# Fitting a minibinder to a bacterial nucleotidyltransferase domain-containing protein

The surface covered by the binder centres on a helix bearing arginines and an exposed tyrosine. Nearby lie a cluster of aspartates and a loop with aromatic and aliphatic side chains around it. This surface belongs to a bacterial nucleotidyltransferase domain-containing protein, and its partner is a helical minibinder of 91 residues.

Target sequence: MMSIDFKISENQVKDSLKHIIPQIVAEISPQKIILFGSAARNDSEKFNDIDLLIIVKDGVHRRQTAQHLYKTIRSGAVPIDFVVATETDIDLYRTVKGYVYFKALKEGVTLYEA

Starting binder sequence: QNKKILKQMNEGQRKYLKKQAKKLQKLVDSGKPLSPSELRSAKKLFRIVYLFYSDDDDLDAAFNYLLNQFGKNDKLFKKFAKSSLKIILSQ

Co-folded model of the target and the binder:
């Protein structure tokens, strides 16, 4: 509570992930879920939300899947940013520094793998 | 056309998005430059609006790339911010 520099504590992030990862897996059967952004970096900076890169099989509709997750996933007090990519999207763009995929794949922590 | 794009979101996420939009509105109105953290938060808002507003899946990667070009192009940033904030705050 006295952490003036944090809006979301490390424990709140861990608790939220315990609840939301099984929900995501049940809803969309992803291939991989990667935590990235400030929560994944090994620093004590402020956390505003949880950033997730969710990798799905080719043929799965990226936008509809992301929209569904924003509609259905219940995260409690911690807001979630969902980025959905197909396996082909990752293969094509993983090294493009301007894309969110680059940072997520370089610095991220795998939370789930099918 | 201002369809109610945020109605698909669960209430918690929608409230958070509106809260973040109000913060961005104040920052834009102040005229002060955004910090790197504030700019990242703004880009997330733009990506979410685009996710629900656009029908073209092939543009998602290109749009994310375009968002990463914002930084020194204040005019382009302000244009996207004005449009995105109008959409979010009208929900």
């Amino acid at each position: 509570m006295m952490s003036i520099d944090f809006k979301i504590s490390e424990n709140q992030v861990k608790d939220s992930l315990k609840h939301i990862i099984p929900q995501i897996v049940a809803e969309i059967s992803p291939q991989k879920i990667i935590l990235f952004g400030s929560a994944a970096r090994n620093d004590s900076e402020k956390f505003n939300d949880i950033d997730l890169l969710i990798i799905v099989k080719d043929g799965v509709h990226r936008r509809q899947t992301a929209q569904h997750l924003y509609k259905t996933i219940r995260s409690g007090a911690v807001p979630i940013d969902f980025v959905v990519a197909t396996e082909t999207d990752i293969d094509l763009y993983r090294t493009v520094k301007g894309y969110v995929y680059f940072k997520a794949l370089k610095e991220g922590v795998t939370l789930y793998e099918a | 056309q201002n369809k109610k794009i945020l109605k698909q979101m669960n209430e918690g996420q929608r409230k958070y998005l509106k809260k973040q939009a109000k913060k961005l509105q104040k920052l834009v109105d102040s005229g002060k430059p955004l910090s790197p953290s504030e700019l990242r938060s703004a880009k997330k808002l733009f990506r979410i609006v685009y996710l629900f507003y656009s029908d073209d899946d092939d543009l998602d990667a290109a749009f994310n790339y375009l968002l990463n070009q914002f930084g020194k192009n204040d005019k382009l940033f302000k244009k996207f911010a004005k449009s995105s904030l109008k959409i979010i705050l009208s929900q």

All structures and effects described here come from computation, not experiment.

In the starting design, binder residues Met9, Gln13, Ile48, Leu51 and Phe52 gather around target Tyr70. Lys44, on the binder's second helix, pairs with target Asp49 and Asp51. On the binder's third helix, Asp57 and Asp60 meet target Arg62 and Arg63, while Ala61 and Tyr65 rest against target Tyr99.

Each variant is built on and compared with the parent, meaning the best design so far. Residues belong to the binder unless assigned to the target.

## The central helix and the acidic patch

Met9→Arg + Asp57→Glu is predicted to underperform the parent by a wide margin. In the parent, Met9 lies against target Tyr70, and Asp57 links to target His61, Arg62 and Arg63. Arginine puts a charge at a nonpolar contact, and glutamate moves a carboxylate outward. Either could be disruptive, but the variant cannot be placed reliably on the target, so its contacts are unknown.

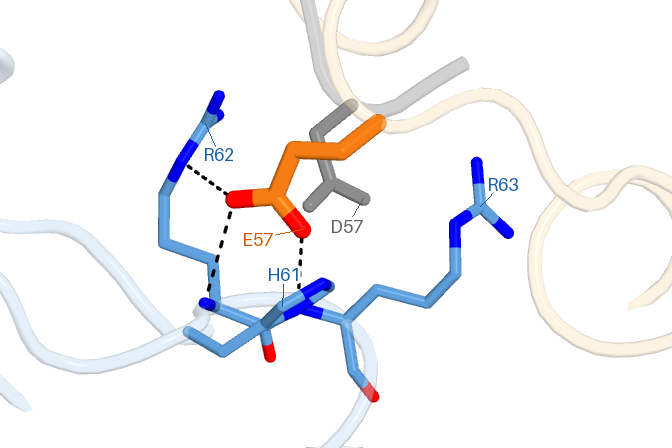
Asp57→Glu beside target His61, Arg62 and Arg63, with the old side chain gray, the new one orange and target residues blue. In every panel, a dashed line is a polar contact in that particular model; the text counts only contacts that most of the models share.

The Leu51→Phe + Asp60→Asn variant, modelled with the target, appears to be a much weaker binder. Leu51 nestles among target Arg63, Ala66, Gln67 and Tyr70, and Asp60 forms a salt bridge with target Arg62. A bulky ring may crowd the leucine's site, although no dependable binding geometry emerges to confirm this.

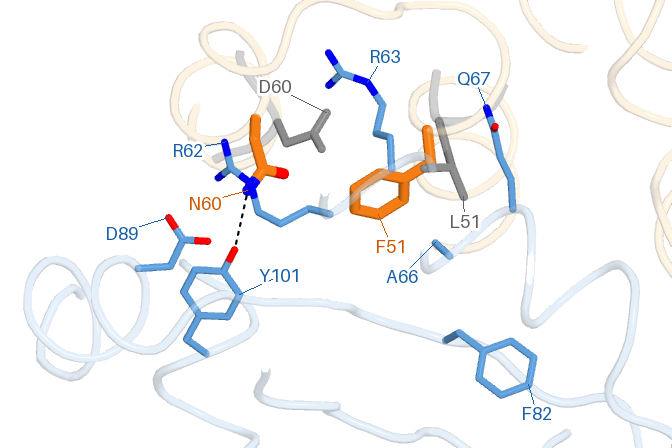
Leu51→Phe + Asp60→Asn with target Arg62, Arg63, Ala66 and Gln67.

With Lys23→Arg + Asp60→Glu, predicted binding comes out about equal to the parent's. Position 23 makes no lasting contact in either form. Glu60 no longer packs against the target's arginines but retains the salt bridge to target Arg62, suggesting that this pairing tolerates a longer acid.

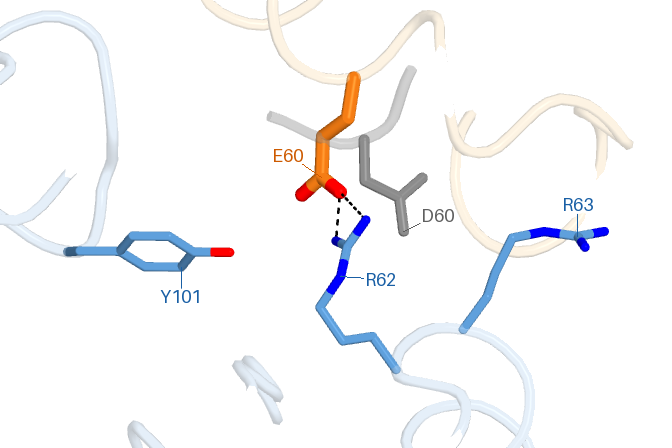
Asp60→Glu near target Arg62, Arg63 and Tyr101.

For Gln13→Ile + Asp55→Glu, the predicted outcome is a loss of affinity. Ile13 still touches target Tyr70, but its hydrocarbon side chain cannot reproduce glutamine's hydrogen bond to the backbone of target Ile80. Met9 also loses its contact with target Tyr70. Position 55 only grazes target Arg63 before and after, making position 13 the likelier cause.

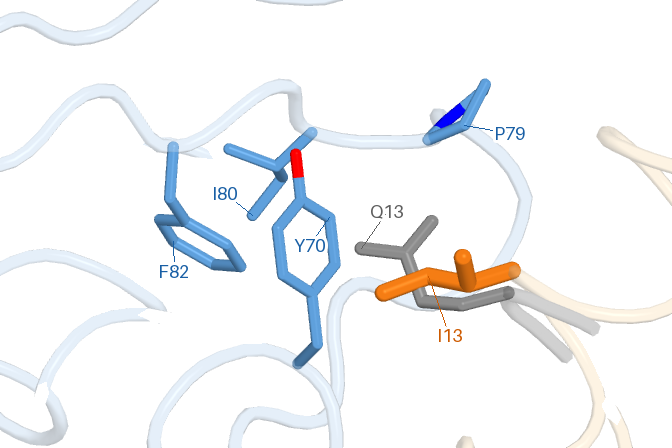
Gln13→Ile among target Tyr70, Pro79, Ile80 and Phe82.

Lys44→Ile + Asp55→Gly is predicted to fall far short of the parent, and it yields no trustworthy model of the complex. Isoleucine cannot form the salt bridges that Lys44 makes with target Asp49 and Asp51. Leaving these acids without a partner is a plausible cost, though glycine may also loosen the binder's loop.

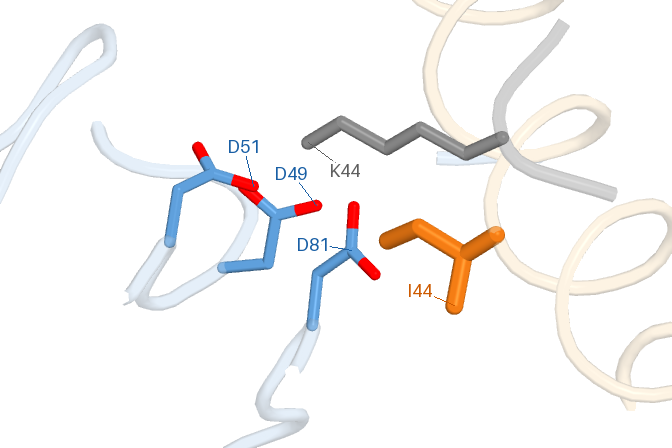
Lys44→Ile facing target Asp49, Asp51 and Asp81.

The modelled Gln8→Thr + Phe52→Tyr variant seems to bind much as the parent does. Position 8 stays at the fringe of the interface. Tyr52 keeps phenylalanine's contact with target Gln67 while losing that with target Tyr70, so an aromatic ring against the glutamine may be sufficient.

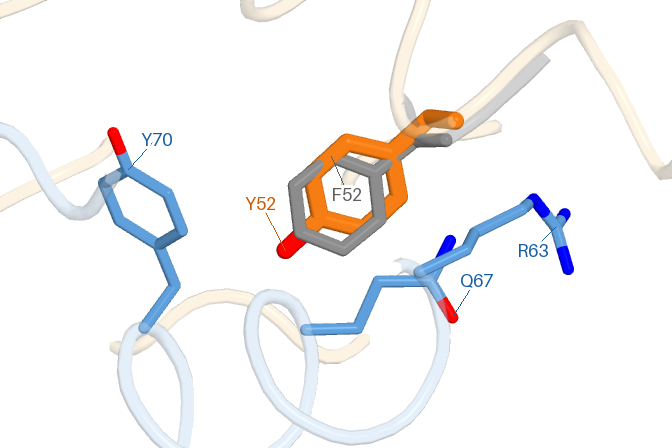
Phe52→Tyr beside target Arg63, Gln67 and Tyr70.

With Gln13→Glu + Ala61→Val, computed binding comes out far weaker. Glu13 preserves the hydrogen bond to target Ile80 but shifts its packing from target Tyr70 to target Pro79 and Ile80. The backbone-to-backbone hydrogen bond between Asn10 and target Tyr70 disappears. Meanwhile, the branched Val61 touches target Tyr93 but, unlike alanine, not target Tyr99. Both disturbances may contribute.

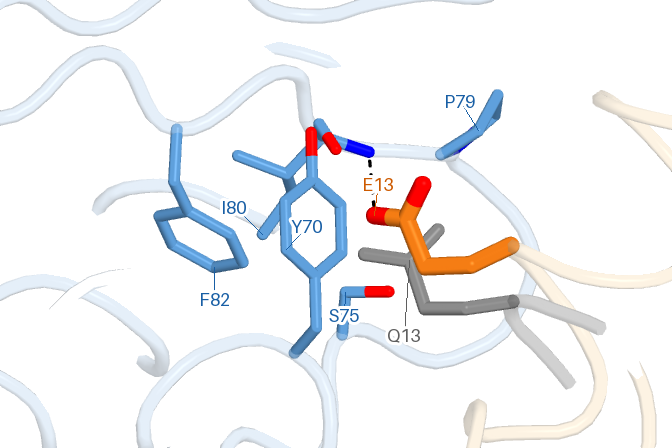
Gln13→Glu with target Tyr70, Ser75, Pro79 and Ile80.

## The loop around target Tyr99

For Lys43→Arg + Ala61→Asp, the prediction is essentially no change in affinity. Position 43 has no persistent contact with the target. Asp61 exchanges alanine's packing for a salt bridge to target Arg62 and a hydrogen bond to target Tyr93, apparently an even trade.

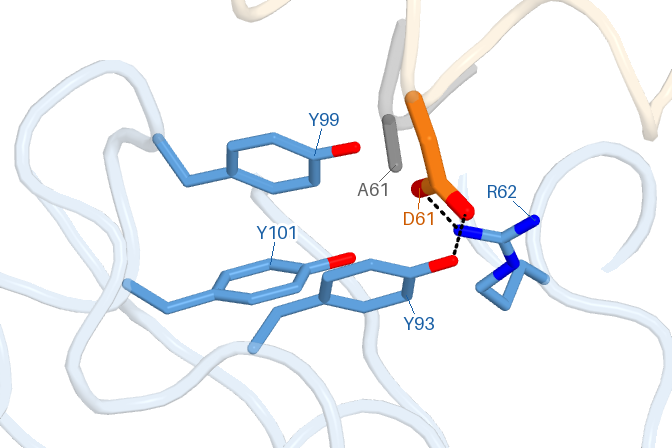
Ala61→Asp near target Arg62, Tyr93 and Tyr99.

Asn64→Glu + Tyr65→Asp is predicted to outperform the parent. Whereas Asn64 only skims the surface, the longer Glu64 lies against target Tyr99 and Val100 and hydrogen-bonds to the valine's backbone. Asp65 gives up tyrosine's contact with target Gly98 but stays against target Tyr99 and adds a hydrogen bond to it. Carboxylates are good acceptors, which may explain their fit here. Elsewhere, Arg47 trades its salt bridge with target Asp81 for packing against target Val100. Both replacements are carried forward in the new parent.

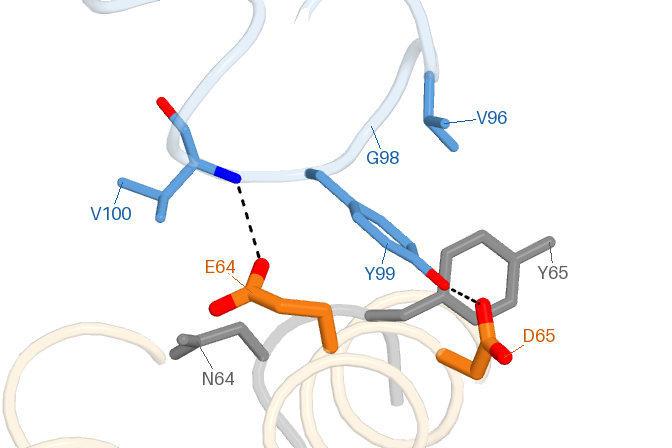
Asn64→Glu + Tyr65→Asp along target Gly98, Tyr99 and Val100.

## The middle of the interface and its flanks

The modelled Arg47→Met + Ile48→Met variant appears to bind much more weakly than this parent. Met48 touches target Tyr70 as isoleucine does. Met47, however, finds no stable partner, and both positions 47 and 64 cease to pack against target Val100. The long arginine may help organize this part of the interface.

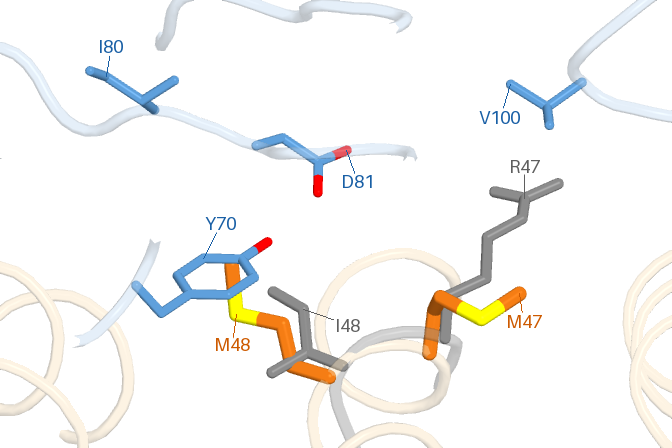
Arg47→Met + Ile48→Met with target Tyr70, Asp81 and Val100.

With Arg47→Asp + Asp57→Asn, predicted binding comes out weaker. The short Asp47 does not reach target Val100. Neutral Asn57 remains against target His61 but loses the hydrogen bond to it and the salt bridge to target Arg63, and Ser54 also loses its bond to that arginine. Either replacement could account for the decline.

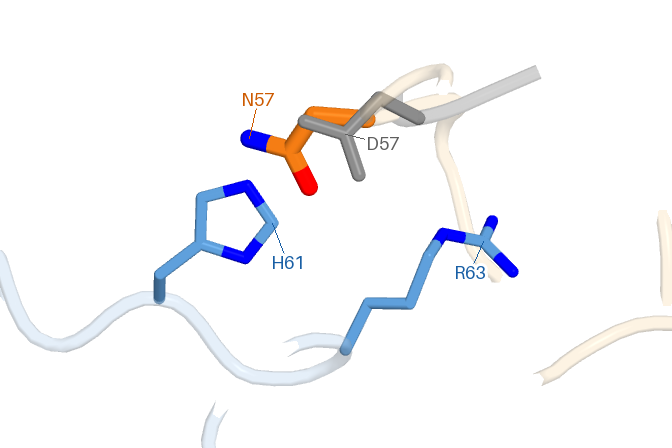
Asp57→Asn beside target His61 and Arg63.

For Met9→Tyr + Phe52→Leu, the predicted outcome is reduced affinity. Tyr9 keeps the contact with target Tyr70 and adds one with target Lys71. Leu52 merely brushes target Gln67, where phenylalanine covers both that residue and target Tyr70. Losing the broad ring probably outweighs any benefit at position 9.

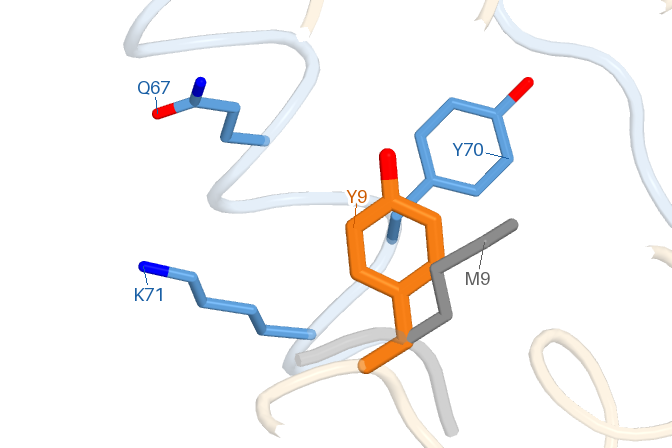
Met9→Tyr near target Gln67, Tyr70 and Lys71.

Arg47→Glu + Leu51→Ala is predicted to perform far below the parent. Glu47 leaves target Val100 and sits close to target Asp81, where like charges should repel. Ala51 keeps a backbone hydrogen bond to target Gln67 but none of leucine's packing along the helix. Repulsion and an underfilled site may compound each other.

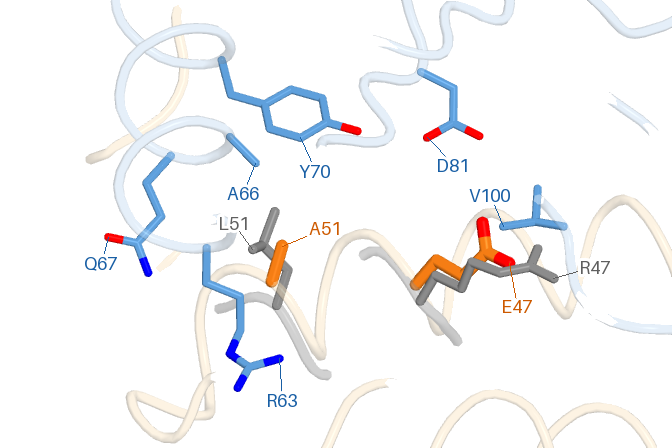
Arg47→Glu + Leu51→Ala with target Ala66, Gln67, Tyr70, Asp81 and Val100.

The Glu64→Asp + Asp65→Tyr variant, as modelled, seems a weaker binder. The shorter Asp64 pairs with target Arg62 instead of engaging target Tyr99 and Val100, and Arg47 also leaves that valine. The restored Tyr65 touches target Tyr99 without a hydrogen bond. This supports the value of polar bonds to the loop, without separating the two positions.

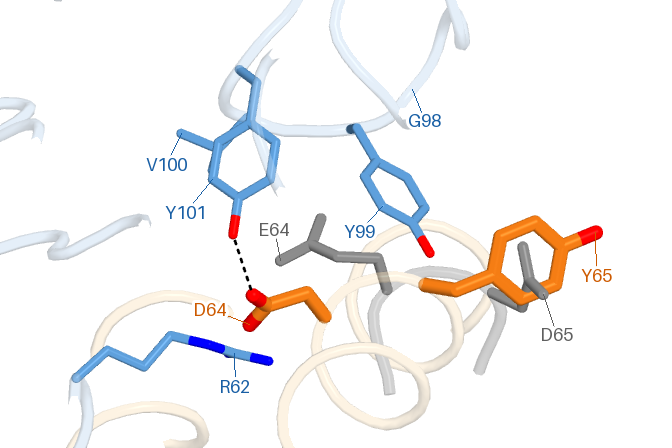
Glu64→Asp + Asp65→Tyr near target Arg62, Tyr99 and Val100.

With Asp60→Arg + Ala61→Ser, computed binding is about level with the parent's. Reversing the charge at position 60 turns the salt bridge with target Arg62 into a meeting of like charges, but Arg60 also forms a salt bridge with target Asp89, which may compensate. The small Ser61 preserves alanine's contacts with target Tyr93 and Tyr99.

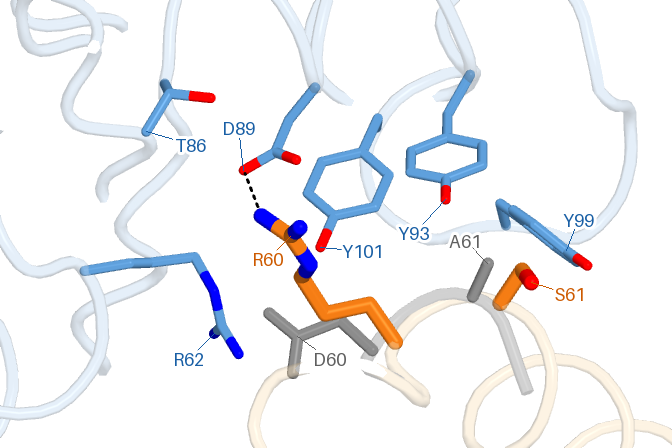
Asp60→Arg + Ala61→Ser among target Arg62, Asp89, Tyr93 and Tyr99.

## The central helix and the rim near target Pro79

For Ile48→Met + Phe52→Ile, a loss of affinity is predicted. Met48 again maintains contact with target Tyr70. Ile52 offers a backbone hydrogen bond to target Gln67 in place of the ring's packing, and Leu51 loses its backbone bond to target Arg63. As with leucine, an aliphatic side chain seems a poor substitute at position 52.

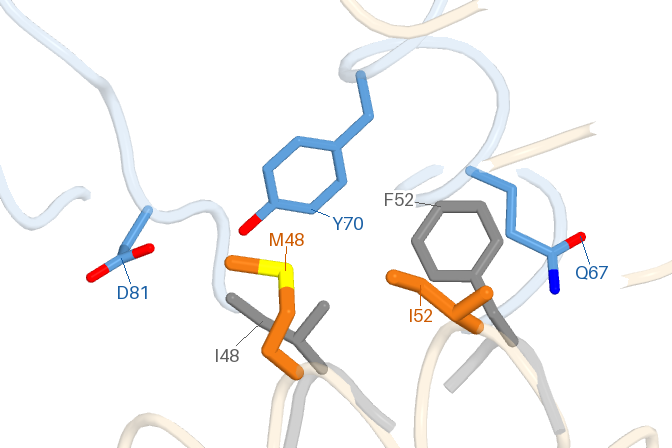
Ile48→Met + Phe52→Ile beside target Gln67, Tyr70 and Asp81.

Tyr16→Gly + Leu51→Asp is predicted to perform like the parent. Glycine gives up nearly all of tyrosine's contact with target Asn48, Asp49 and Pro79. Asp51 packs less widely than leucine but still touches target Ala66 and gains a salt bridge to target Arg62. That pairing may offset the lost packing, or removing Tyr16 may conceal a cost at position 51.

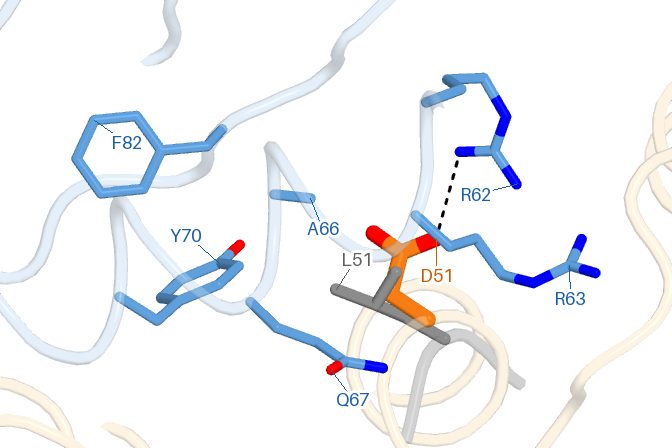
Leu51→Asp with target Arg62, Arg63, Ala66, Gln67 and Tyr70.

The Tyr16→Asn + Tyr50→Val variant, modelled in the complex, appears to be a stronger binder. Asn16 leaves target Asn48 and Asp49, stays against target Pro79 and hydrogen-bonds to target Ser75. Val50 makes a backbone hydrogen bond to target Arg63, which Tyr50 scarcely touches, and Asp55 now engages target Gln64. Some contacts lapse, including the hydrogen bonds from Leu51 to target Arg63 and from Asn68 to target Gly98. The smaller side chains may let the binder settle more favourably, though neither can be credited alone. Both replacements are kept.

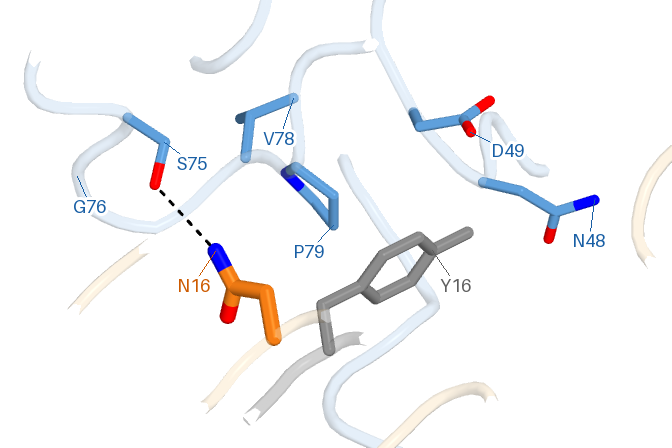
Tyr16→Asn near target Asn48, Asp49, Ser75 and Pro79.

## The interface as a whole

The best design carries Tyr16→Asn + Tyr50→Val + Asn64→Glu + Tyr65→Asp and is predicted to bind far better than the starting design, with a confidently modelled interface.

Final binder sequence: QNKKILKQMNEGQRKNLKKQAKKLQKLVDSGKPLSPSELRSAKKLFRIVVLFYSDDDDLDAAFEDLLNQFGKNDKLFKKFAKSSLKIILSQ

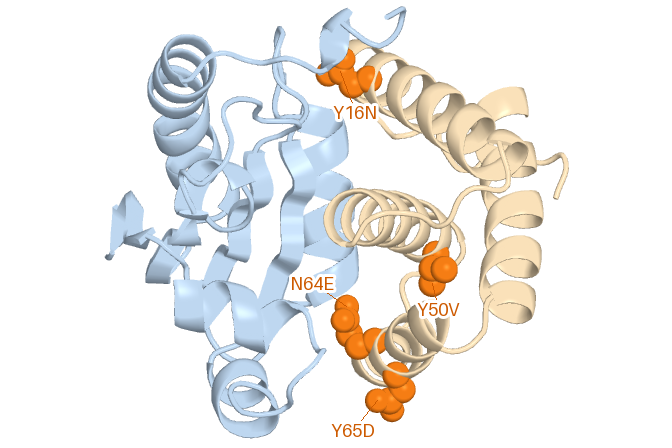
The final complex, with the target pale blue, the binder pale orange and the side chains that differ from the start as orange spheres.

Because the replacements come in pairs, preferences at single positions remain inferences. The predictions favour a largely nonpolar cluster of Met9, Ile48, Leu51 and an aromatic residue 52 around target Gln67 and Tyr70, supported by Asn10 and Gln13. They also favour complementary charges: Lys44 against target Asp49 and Asp51, and Asp57 against the target's arginine pair. Glu64 and Asp65 supply hydrogen-bond acceptors for target Val100 and Tyr99, with Arg47 alongside. A small polar residue at 16 together with valine at 50 is preferred to two tyrosines.

Position 60 accepts either charge when a salt-bridge partner is within reach, and position 61 accepts alanine, serine or aspartate. Position 51 tolerates aspartate, at least alongside Gly16, whereas phenylalanine and alanine there accompany large predicted losses. The predictions also argue against replacing Gln13 or Asp57, removing the positive side chains at 44 and 47, or exchanging the ring at 52 for an aliphatic side chain.